# Shaping a minibinder against a phosphoglycerate mutase family protein

A phenylalanine on a helix is the only aromatic residue in this binding site, with small aliphatic side chains and a scattering of polar and charged groups for company. The site belongs to a phosphoglycerate mutase family protein, and our starting point is a 71-residue minibinder.

Target sequence: MKNIITIQHTQSVHHTNGMIGAWTDWELTALGKQQAFNIGEALRKEVADQHYVMYASDLLRTRQTADIVASSLEIVPIYKKELRELNLGSATGKSVEWLHKNQVKQDMRTSSLDYKLLPDAESKRDLYDRLLPFLHEMQNSREENIIIVSHGGTLSMLFYMWHNHDINNLENTEFRGLPGGVSVLNENDKGVRIIRKLNDLSYLSYPVK

Starting binder: MKFDVSPYEDNGNVYVFIMSYENGKIKGAKLFLISLEKKKEIEKKYKKYKVDNSYDIDEEEYKELIKFLKK

In silico complex, binder last:
Amino acid sequence: MKNIITIQHTQSVHHTNGMIGAWTDWELTALGKQQAFNIGEALRKEVADQHYVMYASDLLRTRQTADIVASSLEIVPIYKKELRELNLGSATGKSVEWLHKNQVKQDMRTSSLDYKLLPDAESKRDLYDRLLPFLHEMQNSREENIIIVSHGGTLSMLFYMWHNHDINNLENTEFRGLPGGVSVLNENDKGVRIIRKLNDLSYLSYPVK
Amino acid sequence: MKFDVSPYEDNGNVYVFIMSYENGKIKGAKLFLISLEKKKEIEKKYKKYKVDNSYDIDEEEYKELIKFLKK
């Protein structure tokens, strides 16, 4: 039995300046920090007495989101490089506009799983492969209550992998979220995997004093 | 105790978000709705304390900031 809460990191500087996130180590904006605090306070009320283990991507924007949420929950994140966003290689430090002008044209003969935006970028298959060990660790852990703080592309892949073991159907599936989206997933006593919330943005609300 | 001060604009409003830290742990937060003029004054006053996109100040400076924000 598993209870999984996922958090897509909150607003980061690259969301406001036309730049690529990927493995460029952007920090949260001021709004992003406030959003993470709101998520943490809301989750503290929802999870109450339950103990949760938190895994987070080690990129700055996810570390900051995780640290802020973890402070409200009185836990300490475990950082995992496996939870990083898709690596875009030579696009690191570049703008979205640069990427659009320089990305490799997708070859119709190449599966979308193996397509790379740049020769040194990760494909979806590469992302799938680096996430497999994390999923196995999480599935085999004694911990039933889990929080994952990560990125849009990686969380979409994790949702897919959690509910479907056939990588060949990945090409037709995406669970697109927004910064600060919270998802809640379960595995019940019968092994049924349930989505209870998907990319819920209601956690971002914060009353002004 | 240390304080991270983050002024920003969002959806036509101007804010300052302040997190407090003790021994590397977040201890609390406050949010103020402010004027654009107050945002500029904060940015000018704490320029030397800038770390990335926020300002790291001590408790004495925080007490002065709170008085300024409550005016």
């Amino acid at each position: 039995m598993k209870n999984i809460i996922t958090i897509q990191h909150t607003q980061s500087v690259h969301h406001t300046n036309g730049m690529i996130g990927a493995w460029t180590d952007w920090e949260l904006t001021a709004l992003g920090k406030q959003q993470a605090f709101n998520i943490g306070e809301a989750l503290r009320k929802e999870v109450a007495d339950q103990h949760y283990v938190m895994y987070a991507s080690d990129l700055l924007r996810t570390r900051q989101t995780a640290d802020i949420v973890a402070s409200s929950l009185e836990i300490v994140p475990i950082y995992k490089k496996e939870l990083r966003e898709l690596n875009l290689g030579s696009a690191t430090g570049k703008s979205v506009e640069w990427l659009h002008k320089n990305q490799v044209k997708q070859d119709m003969r190449t599966s979308s799983l193996d397509y790379k935006l740049l020769p040194d970028a990760e494909s979806k298959r590469d992302l799938y492969d680096r996430l497999l060990p994390f999923l196995h660790e999480m599935q085999n852990s004694r911990e039933e209550n889990i929080i994952i703080v990560s990125h849009g592309g990686t969380l979409s892949m994790l949702f897919y992998m959690w509910h479907n073991h056939d990588i060949n159907n990945l090409e037709n599936t995406e669970f697109r979220g927004l910064p600060g989206g919270v998802s809640v997933l379960n595995e019940n006593d019968k092994g049924v995997r349930i989505i209870r919330k998907l990319n819920d943005l209601s956690y971002l609300s914060y009353p002004v004093k | 105790m240390k304080f991270d001060v983050s002024p920003y604009e969002d959806n036509g409003n101007v804010y300052v978000f302040i997190m407090s830290y003790e021994n590397g742990k977040i201890k609390g937060a406050k949010l103020f709705l402010i004027s654009l003029e107050k945002k500029k004054e904060i940015e000018k006053k704490y320029k030397k304390y800038k770390v990335d996109n926020s300002y790291d100040i001590d408790e004495e400076e925080y007490k002065e900031l709170i008085k300024f924000l409550k005016k």

Every structure and outcome here is computed, with a model judging each interface in place of a measurement.

The binder lays three strands across the target's helices. On the first, D4 forms a salt bridge with target K33, while S6, Y8 and D10 cover target A30 and L31. On the second, F17 meets that phenylalanine, target F37, and M19 reaches target K33 and I68. On the third, I26 rests against target I68 and S71. A binder loop carrying D52 and N53 lies beside target E27.

Each candidate is compared with the parent, meaning the best design so far. Changes always refer to the binder.

## Candidate 1: A29V/L31Y/N53I

On the binder's third strand, A29 touches target F37 and L31 touches target Q34. In the loop, N53 lies against target E27, with a backbone hydrogen bond between them.

The candidate ranks far worse. The model cannot place it reliably, so there are no new contacts to read. Larger strand residues may crowd the helix, or isoleucine may suit the polar loop poorly, but the effects cannot be separated.

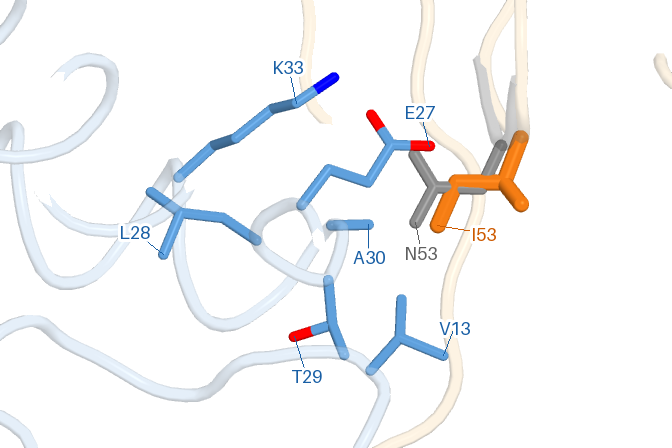
N53I in the parent's pose near target E27, L28 and K33, with the old side chain gray, the new one orange and target residues blue. Throughout, dashed lines are the polar contacts of just the one model drawn; a bond that most other predictions lack is treated as absent in the text.

## Candidate 2: Y8V

Y8, on the first strand, covers target A30 and L31 and hydrogen-bonds to target Q34.

This single change is computed to be strongly unfavorable, and no trustworthy binding arrangement emerges. Valine is a good strand residue, but it probably lacks the reach and broad surface that tyrosine offers this helix.

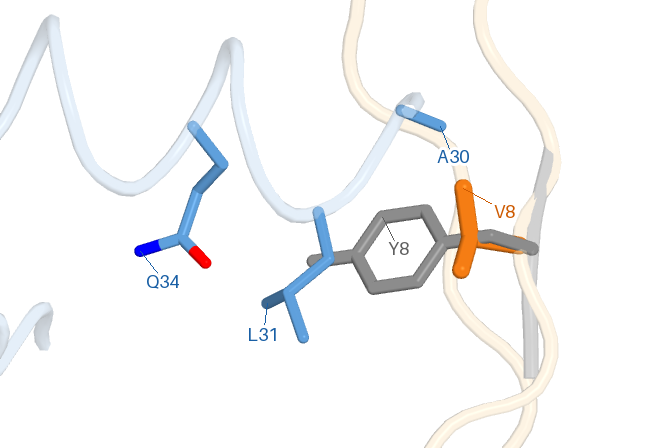
Y8V in the parent's pose, beside target A30, L31 and Q34.

## Candidate 3: D52S

The binder's loop residue D52 presses against target E27, bringing two negative charges close together.

The candidate ranks better and becomes the parent. S52 now hydrogen-bonds to E27. The likely explanation is that a small, neutral hydroxyl side chain both removes the repulsion and gives the glutamate a donor.

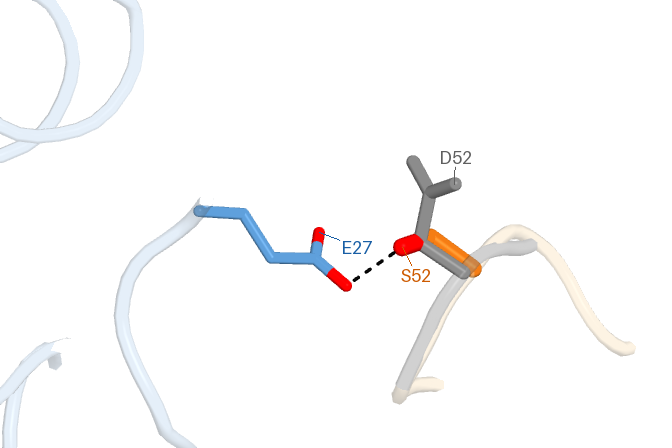
D52S next to target E27.

## Candidate 4: P7E/A29G/S52T/S54W

P7 on the first strand grazes target A30, and A29 sits against target F37. In the loop, S52 holds its hydrogen bond to target E27, while S54 only brushes target K33.

Together these changes rank far worse, leaving the binder's position uncertain. Tryptophan adds considerable bulk to the loop, and threonine adds a branch next to the hydroxyl. Either could disturb the fit, though neither is tested alone.

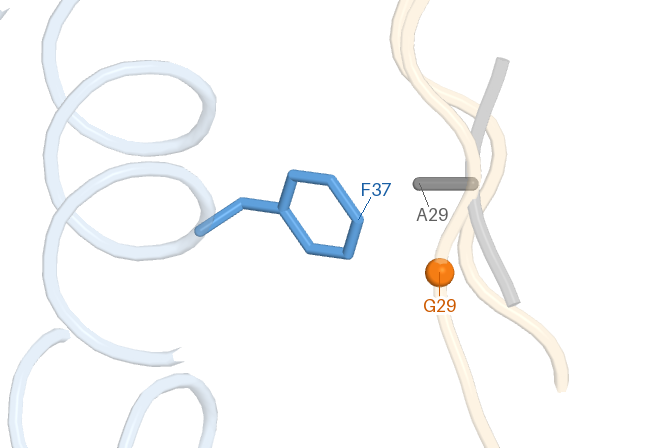
A29G beside target F37.

## Candidate 5: D4E/Y21L/A29G/K47E

D4 supplies the salt bridge to target K33, and A29 contacts target F37. Neither Y21, on the second strand, nor K47, in a loop, has a lasting contact with the target.

The combination is computed to be favorable, and all four changes carry forward. E4 keeps the salt bridge, G29 only skims target F37, V208 and K209, and L21 and E47 stay out of the interface. Binder M19 loses its contact with K33.

Glutamate's extra length may make the lysine easier to reach, but the contacts offer no clear explanation for the gain. A29G also appears in candidate 4, which shows how little a group's result says about any one member.

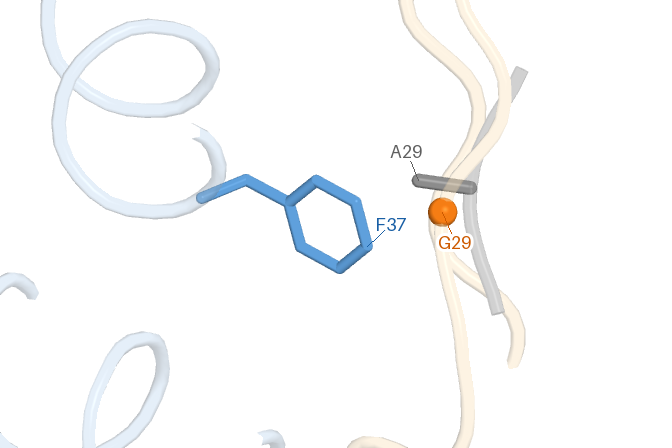
A29G and the neighboring target residue F37.

## Candidate 6: E4R

E4 pairs its negative charge with target K33, and arginine reverses that charge.

The result ranks far worse than the parent. R4 finds no steady partner. Hydrogen bonds appear elsewhere, a backbone bond between binder I26 and target S71 and another between binder S54 and K33, but they do not compensate. Losing the salt bridge and putting a positive charge near lysine is the probable cause.

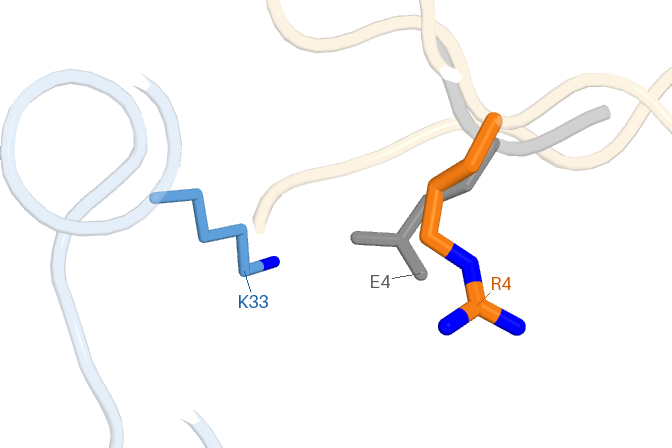
E4R near target K33.

## Candidate 7: E4D/D10I/S52G

E4 bridges to target K33, D10 lies against target L31, and S52 hydrogen-bonds to target E27.

This set is computed to be strongly unfavorable. D4 preserves the salt bridge, but I10 hardly reaches L31 and G52 makes only glancing contact with E27. Binder I26, N53 and S54 pick up hydrogen bonds to target S71, E27 and K33, respectively, without rescuing the design.

Removing the serine hydroxyl is a plausible contributor, as is the looser packing at position 10. A hydrophobic side chain does not automatically fit better against a leucine.

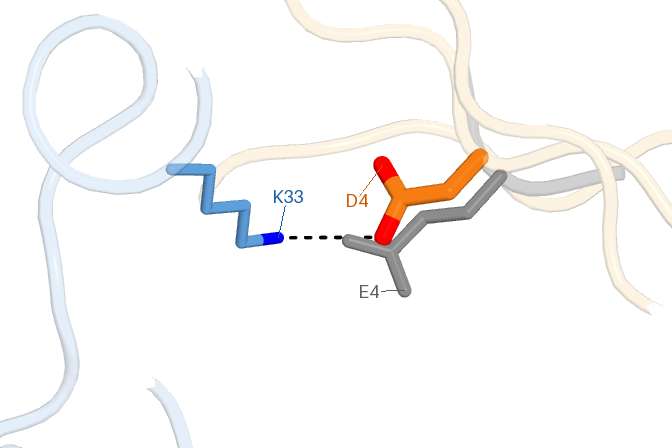
E4D beside target K33.

## Candidate 8: E4D/D10K/I26F

Alongside E4 at target K33 and D10 at target L31, this candidate changes I26, which rests on target I68 and S71.

It ranks worse, although its contacts look promising. D4 holds the salt bridge and K10 packs against L31. F26 keeps I68 and S71, extends to target F37 and gains a backbone hydrogen bond with S71, while binder M19 touches K33 again.

These contacts do not account for the decline. The shorter acid, the added positive charge or the bulkier ring could each carry a cost.

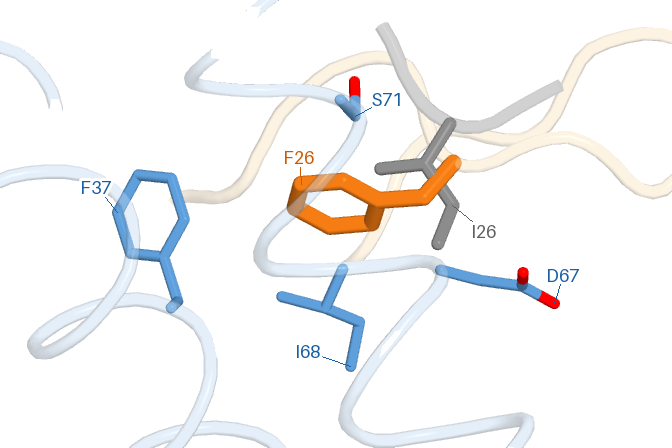
I26F among target F37, D67, I68 and S71.

## Candidate 9: E61N

E61 sits on the binder's second helix and makes no persistent contact with the target.

The computed effect is about neutral, so the parent stays. N61 is likewise away from the interface, which probably explains why removing this charge matters so little.

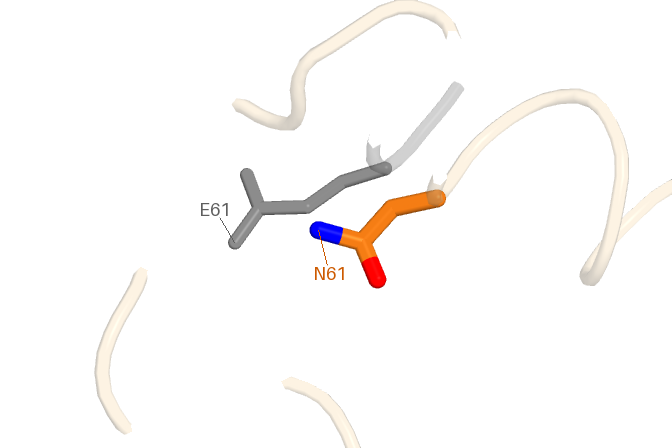
E61N, with no target residue near enough to draw.

## Candidate 10: S52D

S52 hydrogen-bonds to target E27, and this change restores the starting aspartate.

The reversal ranks far worse. D52 again presses its negative charge toward E27, and the hydrogen bond is gone. Together with candidate 3, this isolates a predicted preference for serine over aspartate in two different backgrounds, most likely because of the neighboring glutamate.

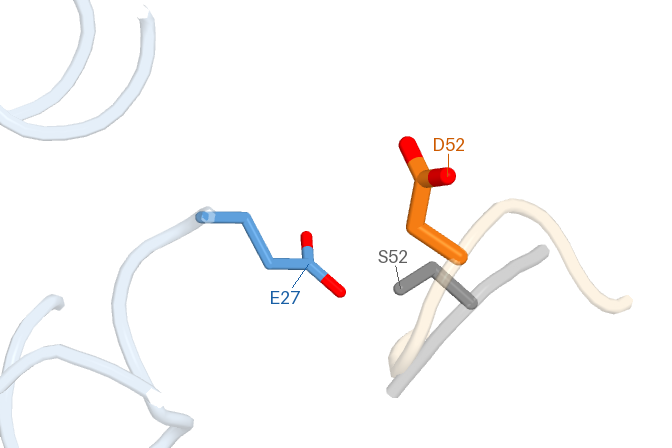
S52D next to target E27.

## Candidate 11: Y8L/M19E/I26Q/S54V

In this parent, Y8 packs against target A30, L31 and Q34. M19 and I26 share target I68, with I26 also touching target S71, and S54 lightly contacts target K33.

The changes are computed to be strongly unfavorable, and the model finds no dependable placement. Surrounding a hydrophobic isoleucine with glutamate and glutamine is probably costly. The tyrosine ring disappears too, so the blame cannot be assigned to one patch.

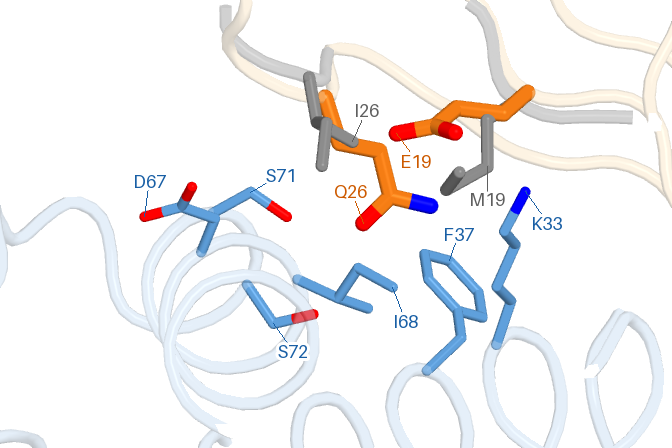
I26Q and M19E in the parent's pose, near target K33, F37, D67, I68 and S71.

## Candidate 12: Y8V

The change from candidate 2 returns in the current parent, where Y8 spans target A30, L31 and Q34.

Again it ranks far worse. This time the contacts can be read: V8 retains A30 and L31 but misses Q34. Since this parent's tyrosine shows no hydrogen bond to Q34, the ring's size and packing seem a better explanation than its hydroxyl alone.

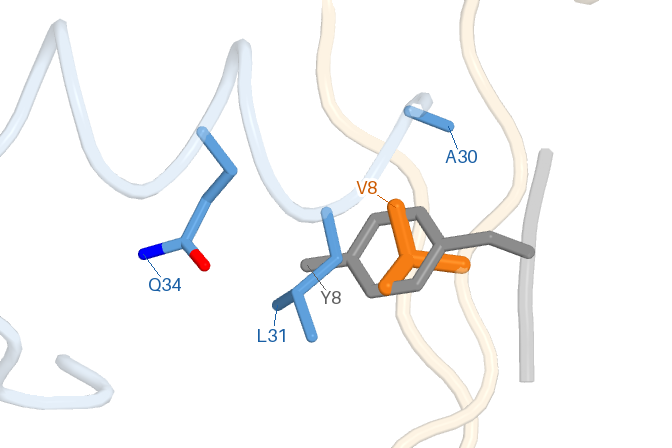
Y8V beside target A30, L31 and Q34.

## Candidate 13: P7F/F17Q/I26T/S52Y

P7 grazes target A30, while F17 lies across target K33, Q34 and F37. I26 contacts target I68 and S71, and S52 bonds to target E27.

This candidate ranks far worse, with no convincing bound arrangement. Glutamine and threonine make the packing surface more polar, and tyrosine holds its hydroxyl much farther out than serine does. Any of these, or the loss of proline, could contribute.

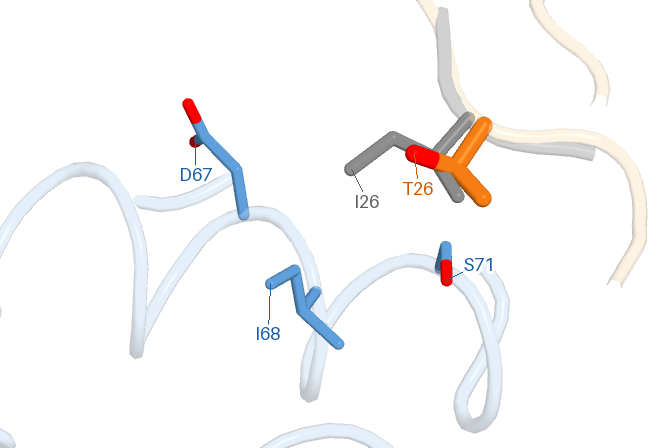
I26T in the parent's pose, near target D67, I68 and S71.

## Candidate 14: D10K/I26F/S52L/E59D

D10 touches target L31, I26 touches target I68 and S71, and S52 hydrogen-bonds to target E27. E59, on the binder's second helix, has no regular target partner.

The combination is computed to be strongly unfavorable, and its placement is unresolved. Candidate 8 also carries D10K/I26F, yet it stays docked and loses less ground. That casts suspicion on L52, which cannot donate a side-chain hydrogen bond, although the candidates also differ at positions 4 and 59.

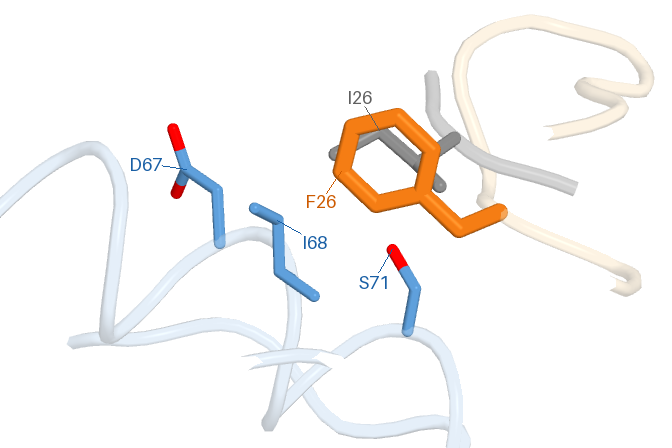
I26F near target D67, I68 and S71.

## Candidate 15: D10H/M19L/S35T

D10 lies against target L31 and M19 against target I68. S35, in a binder loop, has no stable target contact.

The candidate ranks better, and all three changes are kept. H10 packs against L31, L19 packs against I68, and T35 remains outside the interface. Histidine may offer a flatter, less charged surface, and leucine a less flexible one than methionine. The partners are unchanged, however, so the source of the gain remains open.

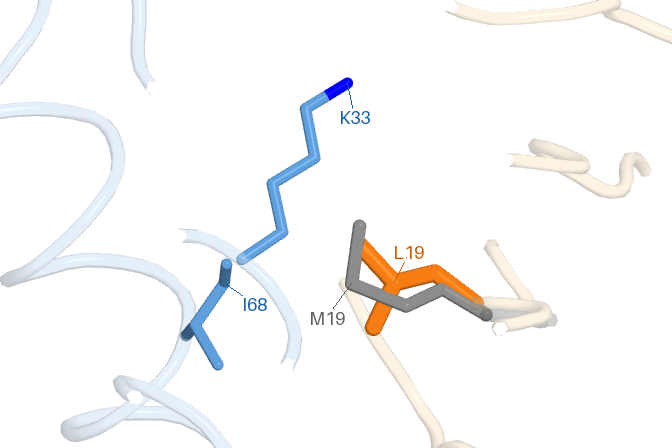
M19L near target K33 and I68.

## What this target wants

Candidate 15 is the best design overall. It carries D4E/D10H/M19L/Y21L/A29G/S35T/K47E/D52S, ranks far better than the start and has a confidently predicted interface.

Final binder: MKFEVSPYEHNGNVYVFILSLENGKIKGGKLFLITLEKKKEIEKKYEKYKVSNSYDIDEEEYKELIKFLKK

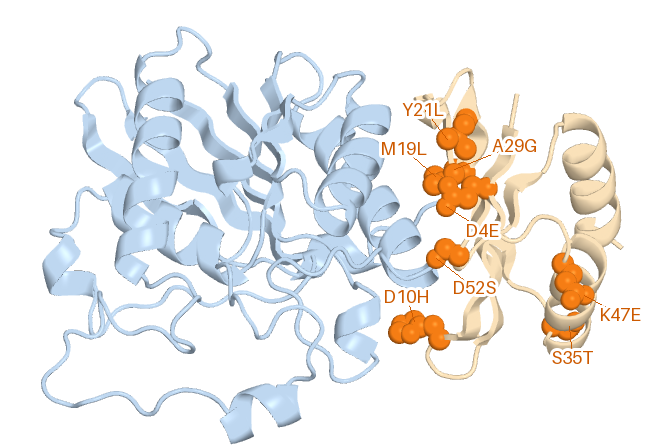
The final complex, with the target pale blue, the binder pale orange and side chains that differ from the start as orange spheres.

The predictions most clearly favor three features in the binder: an acid at position 4 for target K33, a large ring such as Y8 over target A30 and L31, and a small hydrogen-bond donor, serine, at position 52 for target E27. Each is supported by a single change.

The remaining preferences are more tentative. The best model uses aromatic F17 against target K33, Q34 and F37, with aliphatic L19 and I26 around target I68. Binder S6, H10 and L31 pack against target A30, L31 and Q34, respectively, while polar N53 hydrogen-bonds to target K33 and the backbone of target L28.

The predictions argue against a positive charge at binder position 4, shrinking Y8 to valine, or placing an acid opposite target E27. Polar replacements at binder positions 17, 19 and 26 and bulky residues at 52 also look risky, though they appear only alongside other changes.